A binder for this site on the bacterial SMC-Scp complex subunit ScpB had to cover exposed hydrocarbon and aromatic side chains while accommodating the charged groups scattered among them. Burying a nonpolar surface generally pays, but burying a charge without a partner is costly. All structures and binding changes described here were computed from predicted interfaces, not measured.

Target sequence: MEDERLKSAAEAILFAAGQSVPLGGIAKALGVSDKAAKELLEELKREYDRANRGIRLVQMENEYQMLSRGDYIEYIRRIIRGTSSAFMSQAALETLAIVAYRQPVTRSDVEFIRGVSSSSSLDLLIERGLVRPGEKLDIPGRPMGYETTGEFLKLMNLETLTDLPDFETFSEGLQLRLGENTEVENG

Starting binder: DFYDELREILSEEELEEAREKGALQLLAMFLLAYRVLRRRSGEGEDDEEEVADFVRENYREVMRRR

Folding the sequences together gives this model.
Amino acid sequence: MEDERLKSAAEAILFAAGQSVPLGGIAKALGVSDKAAKELLEELKREYDRANRGIRLVQMENEYQMLSRGDYIEYIRRIIRGTSSAFMSQAALETLAIVAYRQPVTRSDVEFIRGVSSSSSLDLLIERGLVRPGEKLDIPGRPMGYETTGEFLKLMNLETLTDLPDFETFSEGLQLRLGENTEVENG
Amino acid sequence: DFYDELREILSEEELEEAREKGALQLLAMFLLAYRVLRRRSGEGEDDEEEVADFVRENYREVMRRR
């Protein structure tokens, strides 16, 4: 009874927020521990996944967001205007692929992998909210590392990065630098 | 250009289904990931047949999830 009421409250919070919400914030609002909040959210997620509803609950790092299911994107786009049929340029998609699979990456990493200047493509992805600066990397020069956002996962209709095709294979790039690969990145 | 390449690999029916399910950009990014990331791994050559096989294998997996 109390658990069902708290679960419904969490659902209402996530619906009303319209954006991702930190687990700690949800726990505080519900008056429970982070562990208890996470258990409620996991159960809510399983309920949506099982029920085949039009909505799903997605976890991105330590945040949660309620999203429509990707199966219905074309119905949604018929009413809600946006960039639903816009395709990104090849340069933007190449840059996005590199960040998605090799994050955290620096600007130099992206340019090395692509073999051409990529500042404008990366800046575009940041402007669109698909890529963001993360943390400075613990390597000489301490350059900024870049990573994908929750908006990227939403655009691609993915729950987690490991849902990317061949994620394990393609995500090995930065470690190959130490193996003296001919495509070894600087940094 | 790379969307034209997807047309060479997948049937019109497969492409329309991918478009309807919102998977076209994921498949395009996937193709470009292979070309950019696999090609740079050292001994790999950019083989059109390998790219096509890679895309076809993963098309089924991507669509199965949708």

The binder was a helical minibinder of 66 residues, so every higher residue number below belongs to the target. Its third helix lay across the target's L93, A97, Y101 and M156, its fourth reached P165, and its first met F87 and Q90. Each step was made on the best design so far, called the working design, and compared with it.

The first step, R39M, replaced a helix 3 arginine that had no steady contact with the target. The predicted verdict was essentially unchanged binding. Methionine found no partner either, and although the binder's F54 lost touch with D166 and F170, that appeared to matter little. R39 stayed.

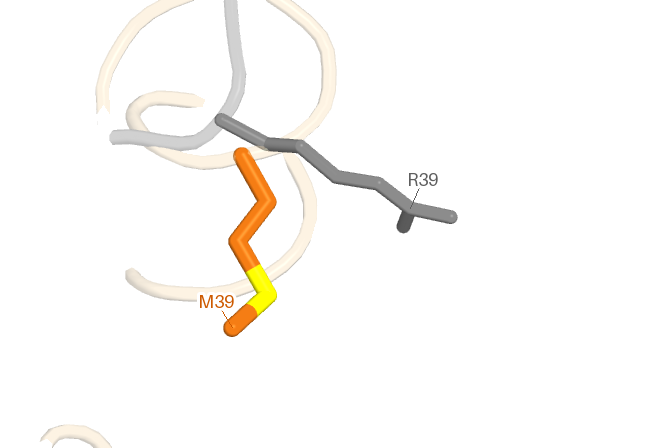
R39M, with no target residue near enough to draw; close-ups show old side chains in gray, new ones in orange and target residues in blue. Here and below, any dashes link polar atoms that lie close in one sampled model; the text follows the consensus of the predictions, so the two can differ.

Next came Y3Q, at a helix 1 tyrosine resting on the target's F87, and A33I, at a helix 3 alanine against Y101. Under this variant, the interaction was predicted to be strongly disfavoured. No reliable bound arrangement emerged, so there were no new contacts to read and neither substitution could be blamed alone.

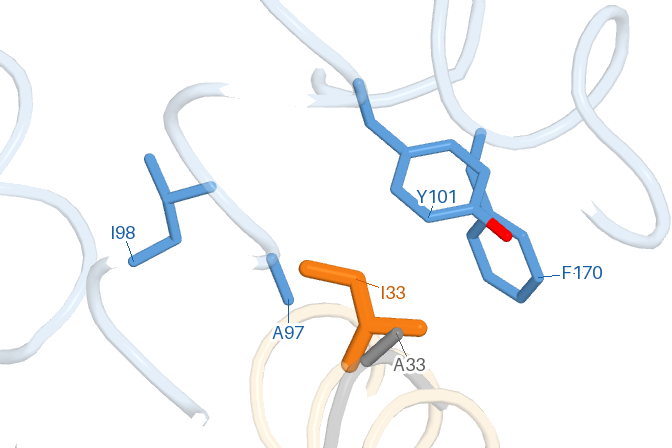
A33I beside target residues A97, I98, Y101 and F170.

N58A trimmed a helix 4 asparagine that lay against the target's P165. Relative to the working design, it made the modelled interaction stronger. Alanine kept that contact, and the binder's M29 gained one with L93. A methyl group probably suited the nonpolar proline ring better than an amide did, and it favours a helix too. N58A was carried forward.

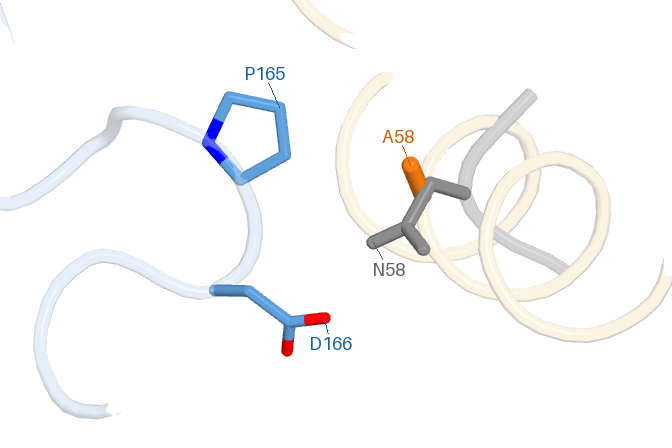
N58A beside target residues P165 and D166.

The following step combined Q25M, M29V, R38K and R40M, all on helix 3. Q25 had grazed M156, R38 had grazed F170, R40 had leaned on I113, and M29 had sat among L93, L96, A97, F152 and M156. The computed outcome was a large loss, with no dependable pose. Shortening the well-surrounded methionine was a plausible cause, but this step could not separate it from the others.

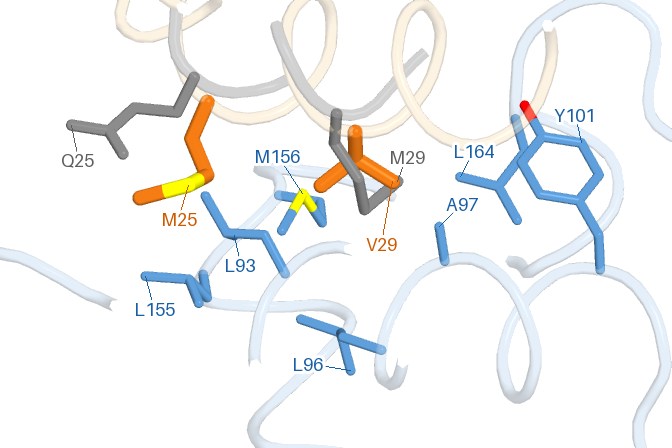
M29V and Q25M near target residues L93, L96, A97 and M156.

E20L, A33S, R38Q and A58V were then tried together. The binder's E20, in helix 2, and R38 had only brushed E74 and F170 respectively, while A33 met Y101 and A58 met P165. On this combination, predicted binding suffered badly. The complex again could not be placed with confidence, which left the cause unresolved.

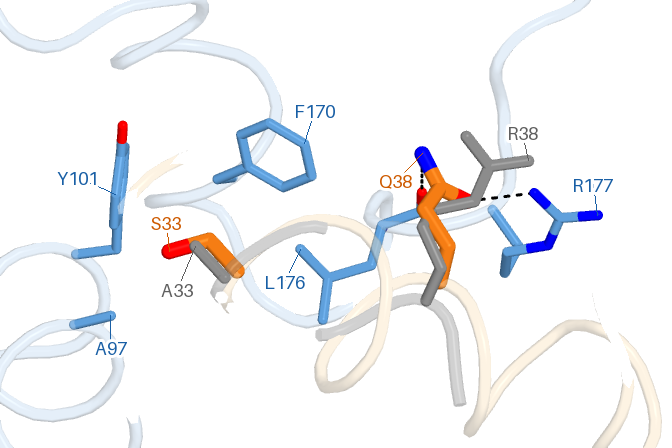
A33S and R38Q near target residues A97, Y101 and F170.

A33Y enlarged the alanine facing Y101, while F54A removed a helix 4 ring that touched D166. In this variant, the modelled interaction was strengthened. Y33 spread over the target's A97, I98, Y101, F170 and L174, and A54 had no lasting contact. The binder's R39 also formed a salt bridge with E94, although L37 lost Y101 and R102. Broader coverage of a nonpolar patch may have helped, but neither substitution was tested alone. Both entered the working design.

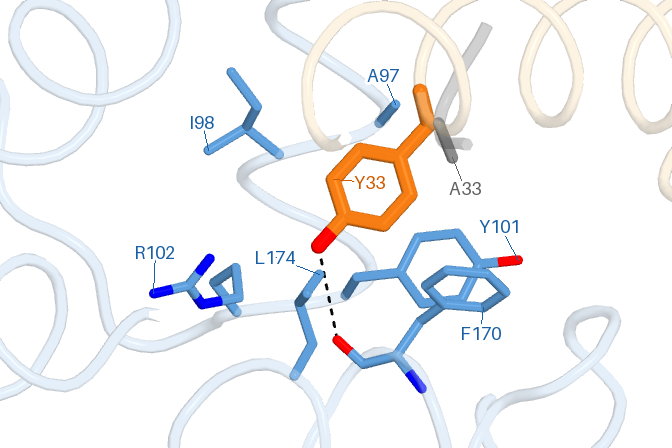
A33Y among target residues A97, I98, Y101, F170 and L174.

A28Q and L32V altered helix 3 where A28 just reached L93 and L32 covered Q90, L93 and E94. The verdict on the pair was little change in expected binding. Q28 settled against L93, while V32 kept L93 and E94 but gave up Q90. One change may have offset the other, and neither was kept.

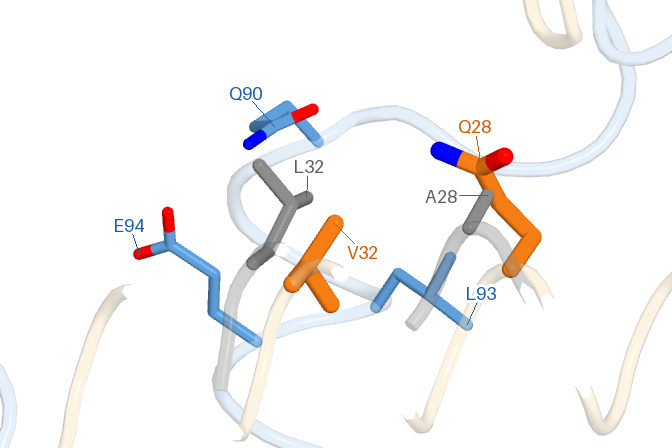
L32V and A28Q beside target residues Q90, L93 and E94.

Y34F took the hydroxyl off a helix 3 tyrosine lying against the target's F170. Under this variant, the interaction was predicted to be about unaffected. Phenylalanine made the same contact, suggesting that the ring did the work and the hydroxyl added little. Y34 remained.

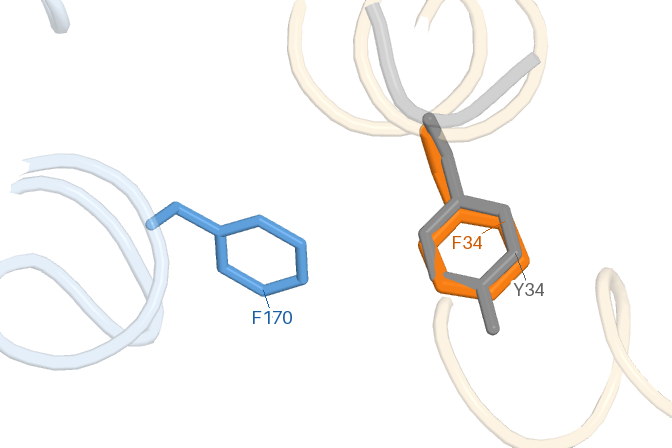
Y34F beside target residue F170.

Q25H put an imidazole ring in place of the glutamine that now rested on M156. Relative to the working design, it made the computed interaction much weaker. H25 touched G70 and M156, but the binder shifted on the target, and its L26 came away from M156. The stiffer ring may have fitted this edge less easily than a flexible amide.

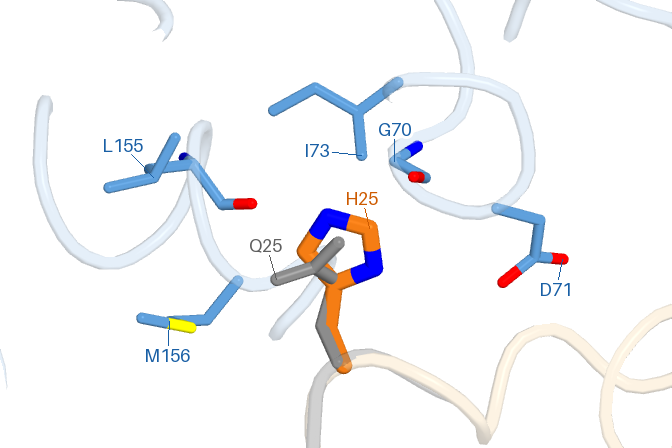
Q25H near target residues G70, L155 and M156, with the earlier binder laid onto the new pose.

Q25H was then paired with M29V, changing both the glutamine on M156 and the methionine in the hollow formed by L93, L96, A97, F152 and M156. The predicted outcome, against the working design, was a large loss. H25 met L155 and M156, and V29 retained only A97 and M156. Histidine alone had already been very costly, so valine's share was unclear.

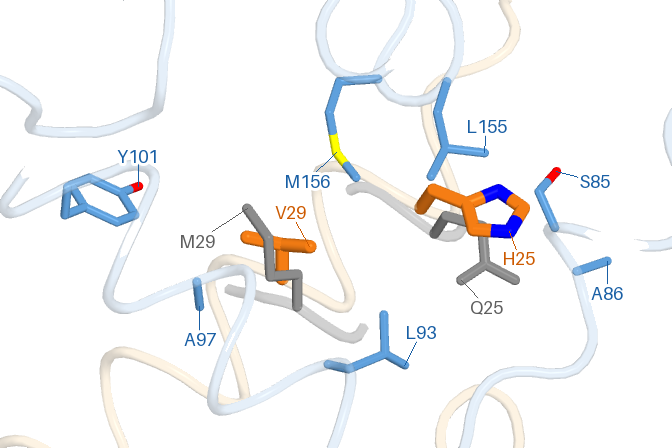
M29V and Q25H near target residues L93, A97, L155 and M156.

M29V by itself changed only the side chain in that hollow. On this substitution, modelled binding suffered. Valine again held A97 and M156 but lost L93, L96 and F152. Both side chains are hydrophobic, so the likely difference was shape: methionine is long and flexible, whereas valine branches close to the backbone and cannot reach as deep.

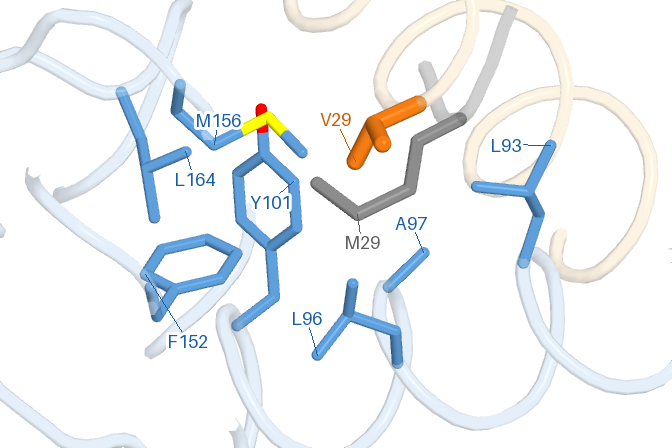
M29V among target residues L93, L96, A97, F152 and M156.

Another step joined L26A, L32V, R40T and E61I. L26 had covered M156, L158 and P165, and L32 had covered Q90, L93 and E94. R40 had touched F112 and I113, and E61, in helix 4, had touched P165; they also hydrogen-bonded to the backbones of F112 and D166 respectively. In this variant, the predicted interaction was weakened. The pose moved, A26 kept only P165, V32 traded Q90 for A97, and both hydrogen bonds disappeared. Lost packing and lost polar anchors could each have contributed.

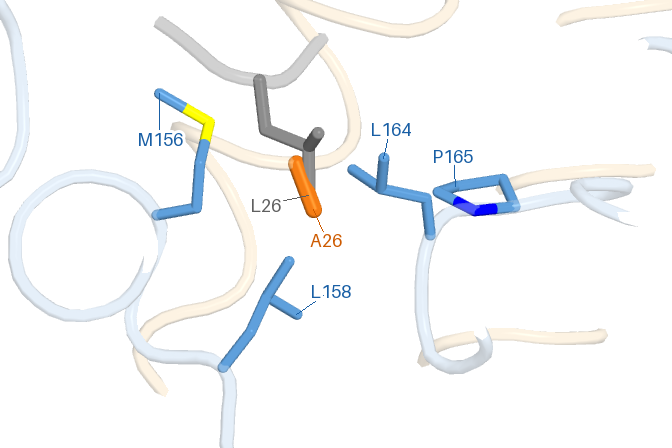
L26A near target residues M156, L158 and P165.

L26W enlarged the leucine on M156, L158 and P165, and came with Y34F at the F170 contact. The computed verdict was sharply reduced binding. W26 reached N157, L158, D163 and P165 and hydrogen-bonded to the M156 backbone, but F34 only skimmed F170, and the binder's K21 lost a backbone hydrogen bond to N157. Since Y34F alone had been neutral, tryptophan was the likelier cause. Its bulk may have disturbed the surrounding fit despite its new contacts.

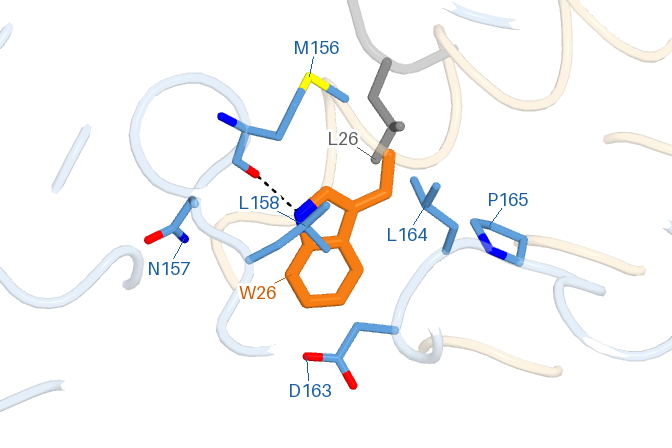
L26W among target residues M156, N157, L158, D163 and P165.

F30S removed a helix 3 ring that lay on the target's P165 and F170. Under this variant, the interaction was predicted to be disfavoured. Serine hydrogen-bonded to Y101 and touched F167, but lost both original partners. A small polar group probably could not repay the loss of that buried nonpolar surface.

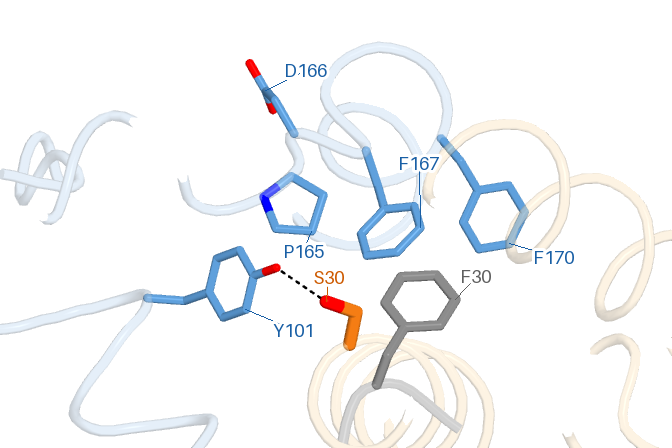
F30S near target residues Y101, P165, F167 and F170.

F2I, Y3E, Y33G and R40E arrived together. In helix 1, F2 had touched S89, Q90 and L93, while Y3 no longer had a steady partner. Y33 had covered the patch around Y101, and R40 had held F112 and I113. Relative to the working design, these substitutions made the modelled interaction stronger.

I2 and E3 now met the target's F87, as did the binder's L24, Q25 and A28. E40 formed a salt bridge with R102 and kept I113, while G33 only grazed A97 and the bridge from R39 to E94 was lost. Enclosing F87 and pairing with R102 may have outweighed those losses, though no single substitution could be credited. Evidently a large side chain at 33 was not essential. All four were carried forward.

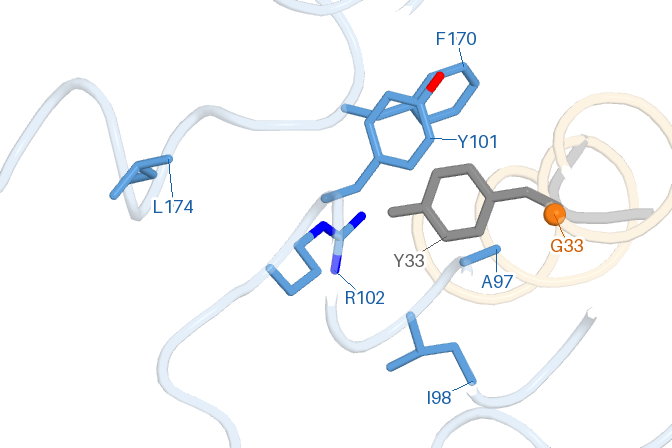
Y33G near target residues A97, I98, Y101 and F170.

F30Y, V36L, E40K and A58P followed. F30 had lain on P165 and D166, V36 on E94, I98 and I113, and A58 on P165, while E40 paired with R102. The expected outcome, against the working design, was a large loss. Y30 added F170 and a hydrogen bond to D166, and L36 exchanged I113 for R114, but K40 had no stable partner. P58 still met P165, yet the binder's E61 and R65 lost their hydrogen bonds to the target backbone. Reversing the charge near R102 and putting proline into helix 4 were both reasonable suspects.

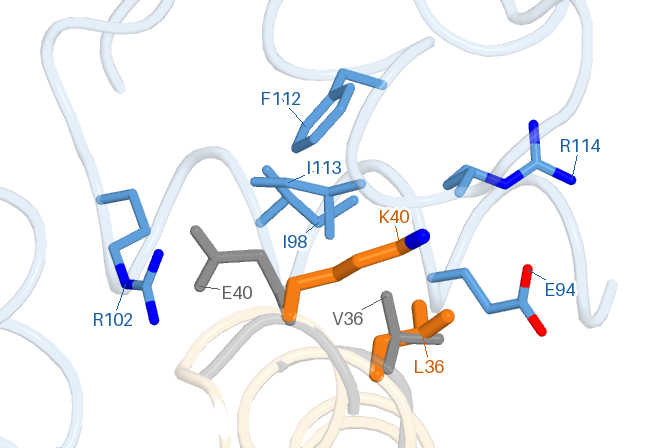
V36L and E40K near target residues E94, I98, R102, I113 and R114.

Q25H and F30S were next combined, with Q25 now touching F87 and M156, and F30 touching P165 and D166. On this pair, predicted binding suffered. H25 kept its partners and added L155, but S30 made only glancing contact with Y101 and P165, and the binder's E61 and V62 left P165. Poorer coverage of that proline was a likely reason, consistent with F30S alone.

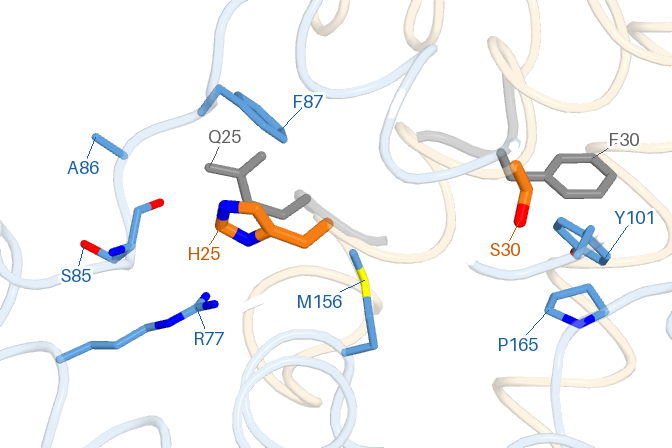
Q25H and F30S near target residues F87, Y101, M156 and P165.

V36I lengthened the valine against E94, I98 and I113, and E43G removed a loop side chain with no regular target contact. In this variant, the computed interaction was roughly preserved. I36 kept E94 and I113 but not I98, and G43 remained out of contact. The extra carbon apparently bought nothing, and the working design stood.

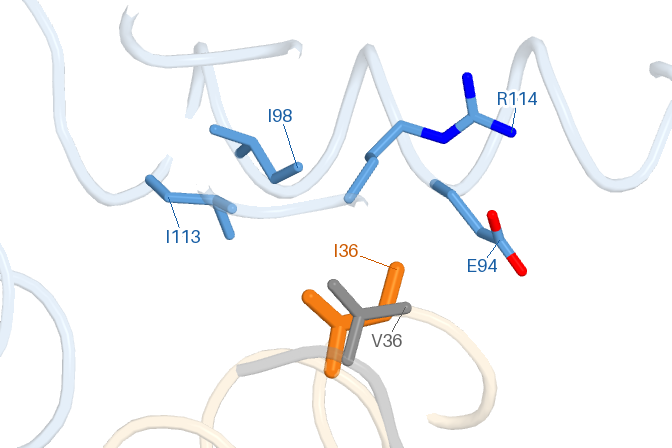
V36I beside target residues E94, I98, I113 and R114.

The best design overall therefore carried F2I, Y3E, Y33G, R40E, F54A and N58A. Its interface was modelled with confidence, and it was predicted to bind far better than the starting binder.

Final binder: DIEDELREILSEEELEEAREKGALQLLAMFLLGYRVLRRESGEGEDDEEEVADAVREAYREVMRRR

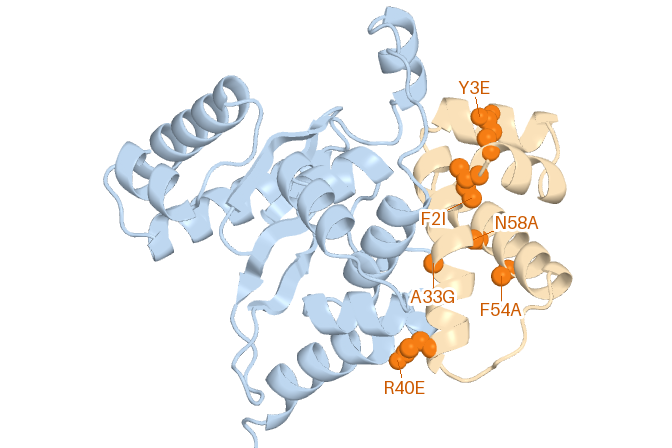
The whole final complex, with the target in pale blue, the binder in pale orange and side chains that differ from the start as orange spheres.

For this target, the predictions favoured a nonpolar face on helix 3 with carefully matched side chains. That meant a long, flexible methionine at 29 reaching toward the target's L96 and F152, phenylalanine at 30 over P165, and leucine at 26 against M156 and L158. Glutamine was preferred to histidine at 25, and alanine to asparagine at 58. Either tested ring served at 34, as did valine or isoleucine at 36, while position 33 had no simple size rule.

Around that core, the favoured design surrounded the target's F87, offered R102 an acidic partner at 40, and hydrogen-bonded to the target backbone through 21, 61, 65 and 66, although these features were never tested singly. The predictions argued against a short branched residue at 29, a small polar one at 30, histidine at 25 and probably tryptophan at 26. More tentatively, they discouraged lysine at 40 and proline within helix 4.